Target, an OmpA-like domain-containing protein from Oscillatoriophycideae: MEQIENYAQGKKGYIVQIIGHTDGEQNNRFQVSNLDDRLEKVIGNDNINNLTPASNVDLGLMRALAVVKELEKNPRLKQLGLKFRAYSAAQLYLPSGEYARVECYPDQTRRRIEIRFSPPAEKQ

Starting nanobody, numbered sequentially along the chain: EVQLVESGGGLVQAGGSLRLSCVASGIIDDNSAFAWYRQPPGNERDWVATIIAELILYADSVKGRFTVSRDNAKNTLYLQMNSLEPEDTATYYCWDIFDGIWGQGTLVTVSS

The two are predicted to dock like this:
Amino acid sequence: MEQIENYAQGKKGYIVQIIGHTDGEQNNRFQVSNLDDRLEKVIGNDNINNLTPASNVDLGLMRALAVVKELEKNPRLKQLGLKFRAYSAAQLYLPSGEYARVECYPDQTRRRIEIRFSPPAEKQ
Amino acid sequence: EVQLVESGGGLVQAGGSLRLSCVASGIIDDNSAFAWYRQPPGNERDWVATIIAELILYADSVKGRFTVSRDNAKNTLYLQMNSLEPEDTATYYCWDIFDGIWGQGTLVTVSS
């Protein structure tokens, strides 16, 4: 395992993309997402546990956002000029990078966070 | 529902070492995101360390003295604490970032 500060050397202003992946397990079909109402508040200081996902897209984003909020607690990473951004890949990709088949069962090997360091303004 | 149980706390003299464990009912592996926090007596919880996928972060106050590791076969997260100081006295908690679940805590007391 490697300390993120070692990766950050020489990367002032880089965007650190935090990408949440899910398996194909379906969420509760009757659950209603509240992300449209609450997502921007969580970027501020609202508790991420107040979000209710209704899809694997929602869940992937919530996982990535939880990681972003945890990383933002480190003032040393702020001094290095890193910016953290949360993204969802949902259930679309296997760890190999291949497209996942349409399968609706739990698979914890697919539940992961992918971290990418990107130069600013080139990865929008 | 994931449950987390910390253990390994105790009384130790300054300069000593302890290894804390956090056992999860769910899966701890390379795809997991966990953190260690500590709460000194009468104070708020302080961040200690974070392990996300293959990356780790340490608070400045513990860097070089504390090491996070995990054993995927045992579903266990570890905190190795070396060169302990009285200021490290606290209840130590593990925290599941994805599910927002705290463990019960394990008390570490470092005597001078």
């Amino acid at each position: 395992m490697e300390q993120i500060e070692n990766y950050a050397q020489g990367k002032k202003g880089y965007i650190v993309q935090i990408i949440g992946h899910t398996d194909g397990e379906q969420n509760n079909r009757f659950q209603v997402s509240n992300l449209d109402d609450r997502l921007e508040k969580v970027i501020g200081n609202d508790n991420i546990n107040n979000l209710t996902p209704a899809s694997n897209v929602d869940l992937g984003l919530m996982r990535a956002l939880a990681v972003v909020k945890e990383l933002e607690k480190n003032p040393r990473l702020k001094q290095l000029g890193l910016k953290f951004r949360a993204y969802s890949a949902a259930q679309l990709y296997l760890p190999s990078g291949e497209y996942a088949r349409v399968e609706c069962y739990p698979d914890q090997t697919r539940r992961r966070i992918e971290i990418r360091f990107s130069p600013p303004a080139e990865k929008q | 529902e994931v449950q987390l149980v910390e253990s390994g706390g105790g009384l130790v003299q300054a300069g000593g070492s302890l290894r804390l464990s956090c056992v999860a009912s769910g899966i701890i592996d390379d795809n997991s995101a966990f953190a260690w926090y500590r709460q000194p007596p009468g104070n708020e919880r302080d961040w200690v360390a974070t392990i996300i996928a293959e990356l780790i972060l340490y608070a400045d106050s513990v860097k070089g003295r504390f090491t996070v590791s995990r054993d995927n076969a045992k579903n266990t997260l570890y905190l190795q604490m070396n060169s302990l100081e009285p200021e490290d006295t606290a209840t130590y908690y593990c925290w599941d970032i994805f599910d927002g679940i705290w463990g019960q805590g394990t008390l570490v007391t470092v005597s001078s």

Nothing was measured: every structure and outcome here came from computational prediction.

## Trial 1: A53R

With A53R in the binder's CDR2, predicted binding was essentially untouched, and the starting design remained the current lead. Alanine had only grazed target I113, whereas arginine hydrogen-bonded to its backbone and lay against target I115. Extra contacts alone did not ensure a gain.

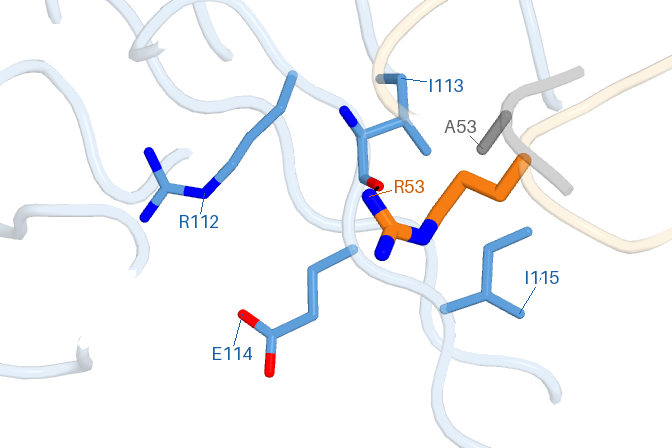
A53R beside target R112 to I115, with the old side chain gray, the new one orange and the target blue. Throughout, dashed lines are the polar contacts of just the one model drawn; the text follows the consensus of the predictions, so the two can differ.

## Trial 2: I51R

What I51R produced was unaltered predicted binding, and it was not kept. This CDR2 isoleucine had rested on target M1, while arginine found no steady partner. Backbone hydrogen bonds to target E2 and I4 also disappeared, at no evident cost.

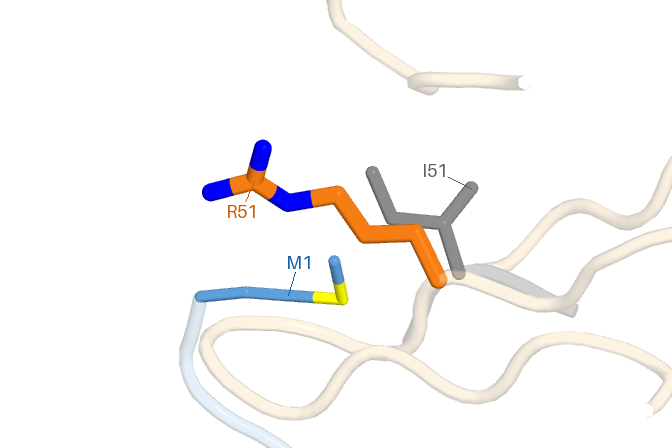
I51R near target M1.

## Trial 3: A33S

With A33S, the modelled complex seemed just as tightly bound, so the lead stood. This small CDR1 side chain went from brushing target V67 to brushing target I113, apparently contributing little either way.

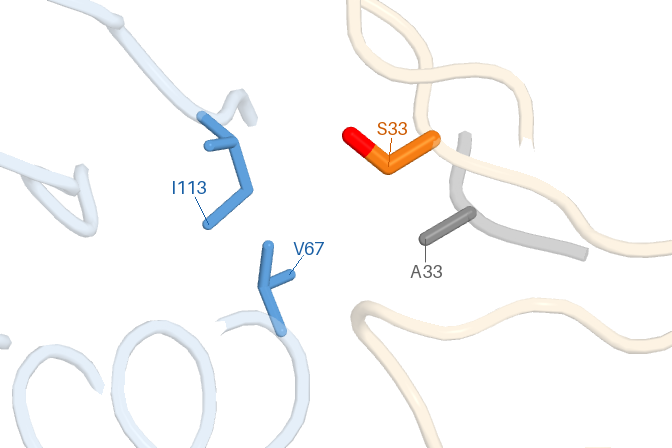
A33S with target V67 and I113.

## Trial 4: I56L

I56L left the binder about equally potent in the prediction and was not adopted. Leucine preserved this CDR2 position's packing against target M1 and Q3 and its backbone hydrogen bonds to E2 and I4, adding contact with E2. The two hydrophobic isomers appeared interchangeable.

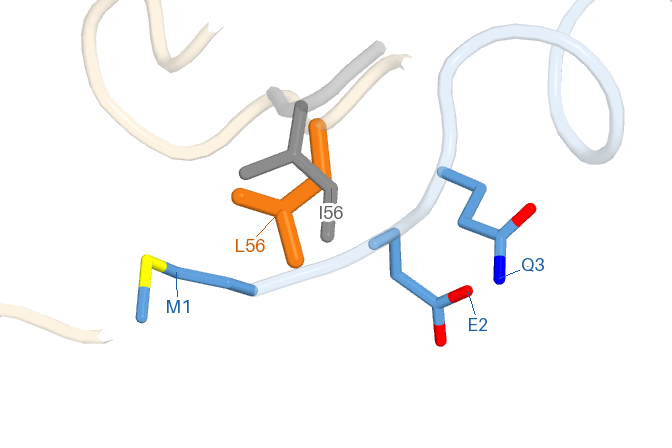
I56L with target M1, E2 and Q3.

## Trial 5: E54N and I56R

The E54N and I56R variant was a weaker predicted binder than the current lead and was discarded. Both original CDR2 residues had paired with the target's N-terminal backbone. The variant could not be placed reliably, so neither substitution could be singled out.

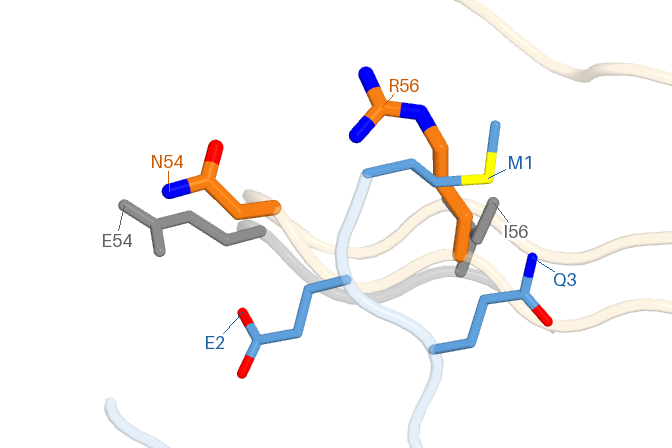
E54N and I56R near target M1, E2 and Q3.

## Trial 6: G100Q

Once G100Q was made, predicted binding improved, and this variant became the current lead. The CDR3 glycine had scarcely reached target N49, but glutamine lay against both I48 and N49, probably using surface that had been left uncovered. Binder W95 also gained a hydrogen bond to target E70, although CDR2 lost some N-terminal contacts.

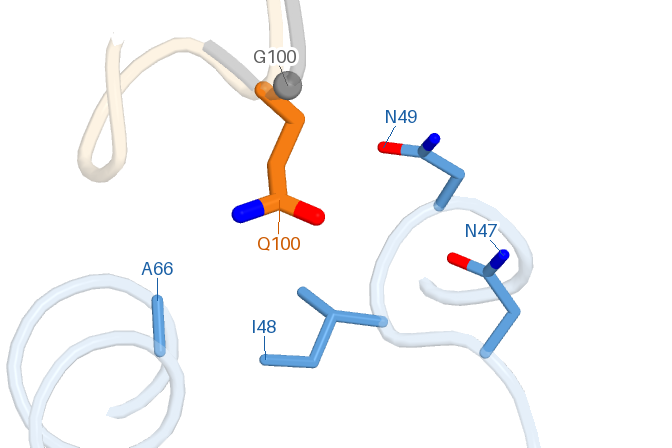
G100Q with target N47, I48, N49 and A66.

## Trial 7: I97R

What I97R produced was far weaker predicted binding, and it was rejected. The CDR3 isoleucine had sat against A66, V67 and E70 on a target helix. No dependable pose emerged with arginine, whose length and charge probably suited this partly hydrophobic patch poorly, despite the nearby glutamate.

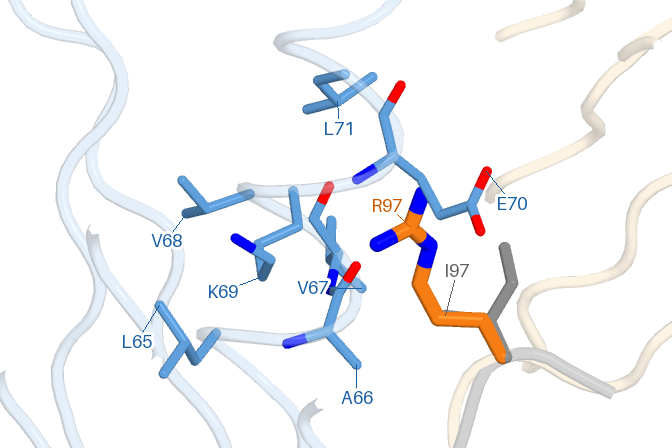
I97R laid onto the earlier design's pose, beside target L65 to L71.

## Trial 8: A53R and F98L

With A53R and F98L, the modelled complex seemed more tightly bound, and both joined G100Q in the current lead. Binder R53 again bonded to the backbone of target I113 and touched I115. In CDR3, leucine kept phenylalanine's contacts with target R63 and I113, while binder L55 gained target Y7.

A53R's earlier neutrality hinted that leucine mattered, but the background had changed and F98L was never tested alone.

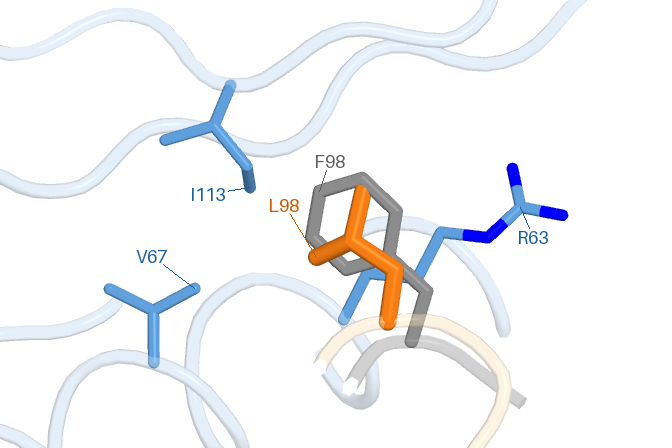
F98L with target R63, V67 and I113.

## Trial 9: L57Y

L57Y rendered the binder less potent in the prediction and was dropped. The CDR2 leucine had nestled against target I4, N74 and L77. Tyrosine lost L77 but reached E2 and L71 and hydrogen-bonded to the backbone of target E70. Meanwhile binder L55 lost target I115, and binder E54 its backbone bond. The larger ring may have displaced its neighbors.

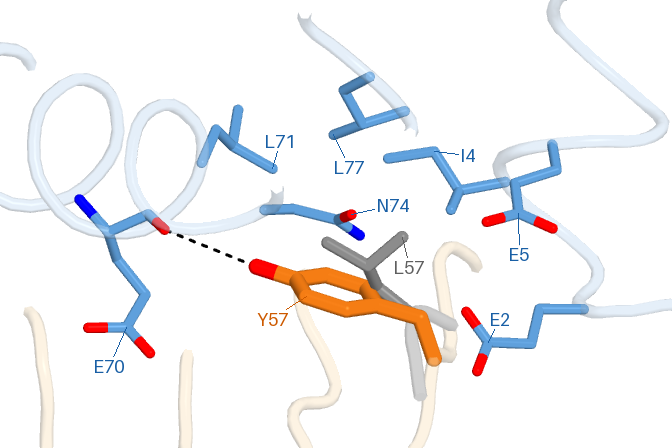
L57Y with target E2, I4, E70, L71, N74 and L77.

## Trial 10: R53Y and E54G

The R53Y and E54G variant was a weaker predicted binder, leaving the lead unchanged. Tyrosine gave up arginine's hydrogen bond and only skimmed target I113. Glycine kept the backbone bond to target E2, but binder L55 lost target I115 and F117. Either the bulky ring or glycine's flexibility could have unsettled CDR2.

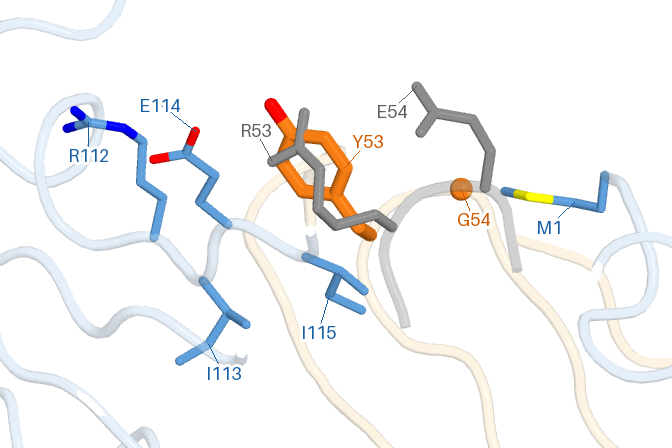
R53Y and E54G with target M1 and R112 to I115.

## Trial 11: N31Q, L55V and I56V

When N31Q, L55V and I56V were made, predicted binding was compromised, and none was retained. In CDR1, Q31 stayed against target R112 and added a backbone bond to I113. However, V55 reached only target I4, where leucine had also covered Y7, I115 and F117, and V56 lost its backbone bonds and its packing on target M1. The valines were plausibly too short, though their effects were not separated.

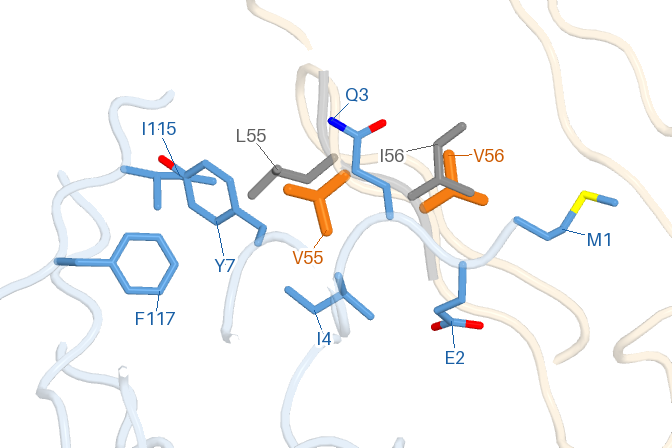
L55V and I56V with target M1 to I4, Y7, I115 and F117.

## Trial 12: L57Y and Y58N

What L57Y and Y58N produced was weaker predicted binding, so the lead stayed. Y57 bonded to the backbone of target E70 and L71 but lost I4 and L77. Next door, N58 exchanged tyrosine's contacts with target Q3 and R76 for a backbone bond to E2. Because L57Y had already hurt alone, Y58N could not be assumed harmful.

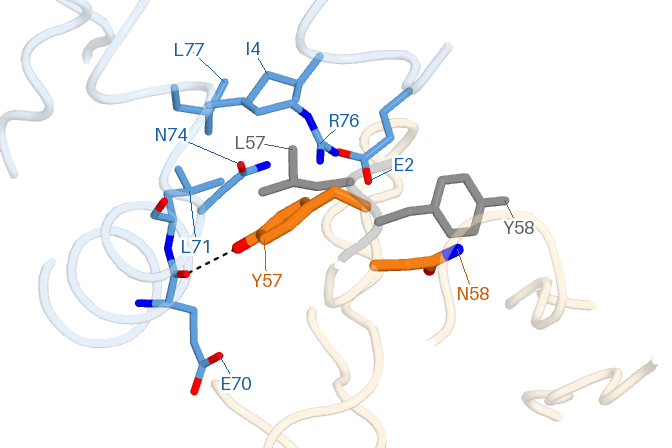
L57Y and Y58N with target E2, I4, E70, L71, N74, R76 and L77.

## Trial 13: R53M and I97N

With R53M and I97N, the modelled complex seemed far more loosely bound, and both were rejected. M53 lay against target E114 and I115 without arginine's hydrogen bond. N97 bonded to the backbone of target R63 but abandoned A66, V67 and E70. Alongside trial 7, this suggested that position 97 needed hydrophobic packing, although R53M may have contributed.

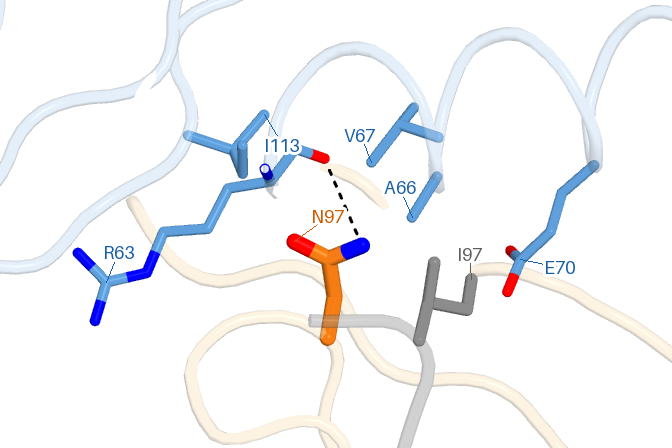
I97N with target R63, A66, V67, E70 and I113.

## Trial 14: N31D and R53S

N31D and R53S left the binder about equally potent in the prediction and were not carried forward. D31 stayed against target R112 and gained a backbone bond to I113, while S53 lost its bond to that residue and hardly reached I115. The changes may have offset each other, or arginine may have mattered little, as trial 1 suggested.

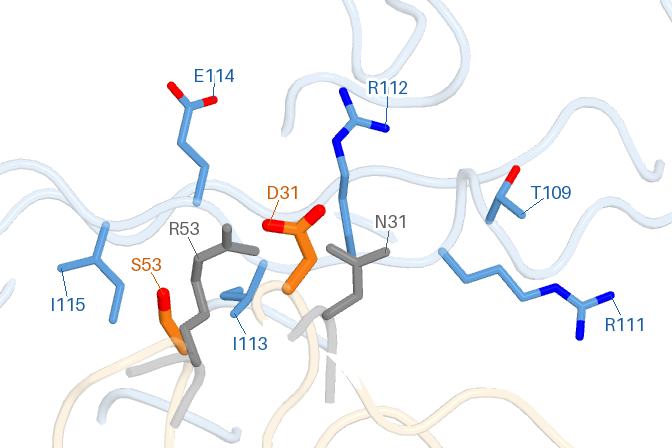
N31D and R53S with target T109 and R111 to I115.

## Trial 15: T50K

The T50K variant was no different from the current lead in predicted binding and was set aside. The CDR2 threonine had been marginal to target E70, whereas lysine packed against it, formed a salt bridge and bonded to its backbone. The cost of desolvating and immobilizing a lysine may have cancelled those gains.

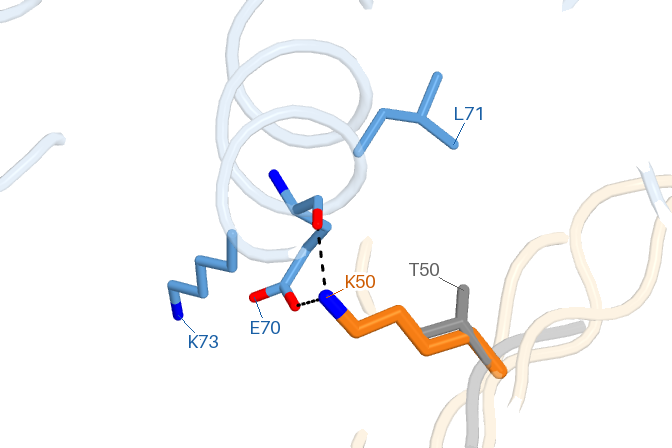
T50K with target E70, L71 and K73.

## Trial 16: N31G, L55Y and Y58N

Once N31G, L55Y and Y58N were made, predicted binding improved, and all three entered the current lead. G31 traded packing on target R112 for a backbone bond to I113. Y55 covered target I4, Y7, I115 and F117, as leucine had, and N58 hydrogen-bonded to target Q3 while losing the bond to R76.

An aromatic ring may have filled that hydrophobic patch better, but no substitution was isolated. The backbone bond at position 31 had also appeared in designs that did not improve.

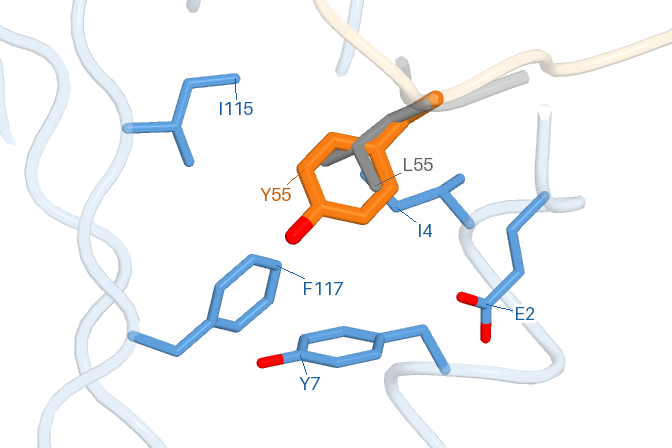
L55Y with target E2, I4, Y7, I115 and F117.

## Trial 17: I27S and A33I

What I27S and A33I produced was far weaker predicted binding, and neither was kept. In CDR1, S27 retained the backbone bond to target Q108 but lost isoleucine's packing there. I33 pressed against target I113, while binder G31 and R53 lost contacts with that residue and Y55 lost target I115. Crowding at 33, lost packing at 27, or both could have been responsible.

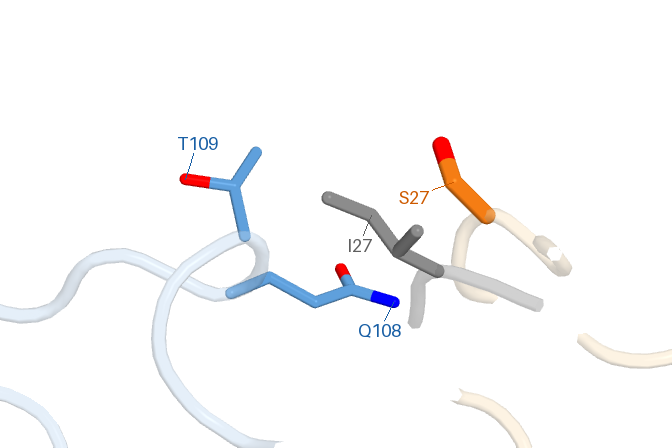
I27S with target Q108 and T109.

## Trial 18: I56L

With I56L on the newer background, the modelled complex seemed just as tightly bound, and isoleucine stayed. As in trial 4, leucine kept the backbone bonds and the packing on target M1 and Q3, and also touched E2.

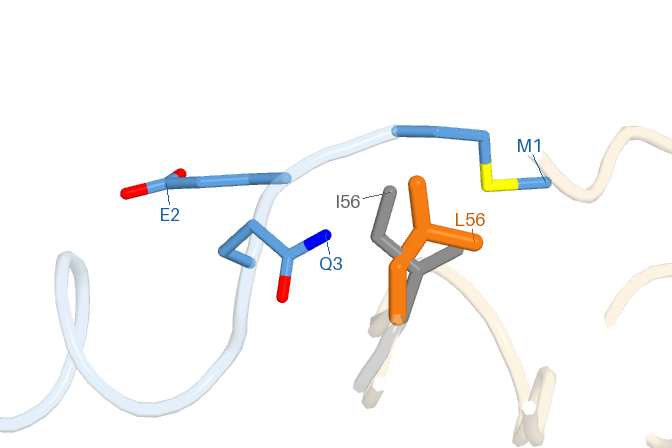
I56L with target M1, E2 and Q3.

## Trial 19: I27R, I52R and I56V

I27R, I52R and I56V rendered the binder far less potent in the prediction and were discarded. No trustworthy pose remained. Binder I27 had touched target Q108, I52 had covered target V67 and L71, and I56 had paired with the target's N-terminus. Placing a charge against V67 and L71 was a plausible cause, though the other substitutions could have shared the blame.

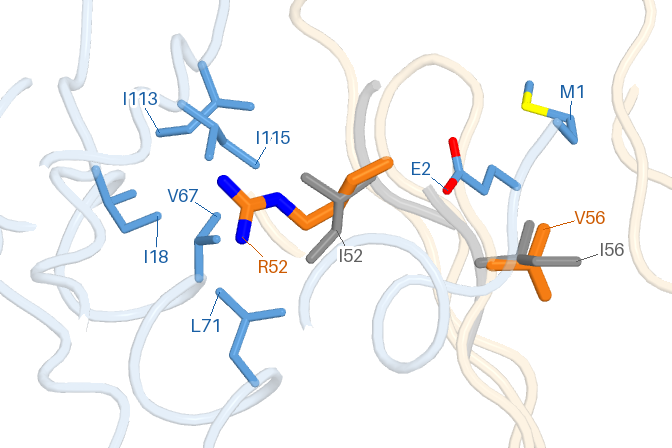
I52R and I56V laid onto the earlier design's pose, with target M1, E2, V67, L71, I113 and I115.

## The final design

The best design came from trial 16 and carried N31G, A53R, L55Y, Y58N, F98L and G100Q. Its predicted binding was far better than the starting design's, with a confidently modelled interface.

Final sequence: EVQLVESGGGLVQAGGSLRLSCVASGIIDDGSAFAWYRQPPGNERDWVATIIREYILNADSVKGRFTVSRDNAKNTLYLQMNSLEPEDTATYYCWDILDQIWGQGTLVTVSS

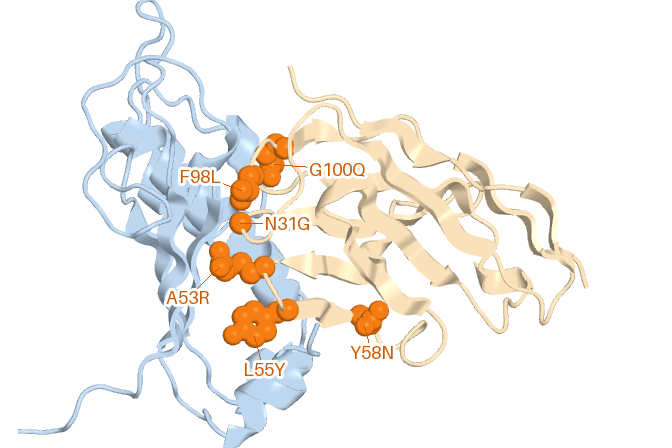
The final complex, with the target pale blue, the binder pale orange and side chains that differ from the start as orange spheres.

## What the target wants

The predictions favored well-fitted hydrophobic side chains at the center: binder I97 against target A66, V67 and E70, and I52 against V67 and L71. They also favored tyrosine or leucine at 55 over target I4, Y7, I115 and F117, leucine at 57, and isoleucine or leucine at 56, whose backbone paired with the target's N-terminus.

Around that center, the best design placed binder Q100 against target I48, L98 against R63 and I113, and I27 against Q108, with G31 and R53 bonding to the backbone of I113. Of these, only Q100 showed a benefit in isolation.

The predictions argued against arginine at 97 and tyrosine at 57. With less certainty, because substitutions came together, they disfavored asparagine at 97, arginine at 52 or 56, valine at 55 and 56, and serine at 27 paired with isoleucine at 33. New hydrogen bonds or salt bridges did not reliably help, least of all when hydrophobic packing was lost.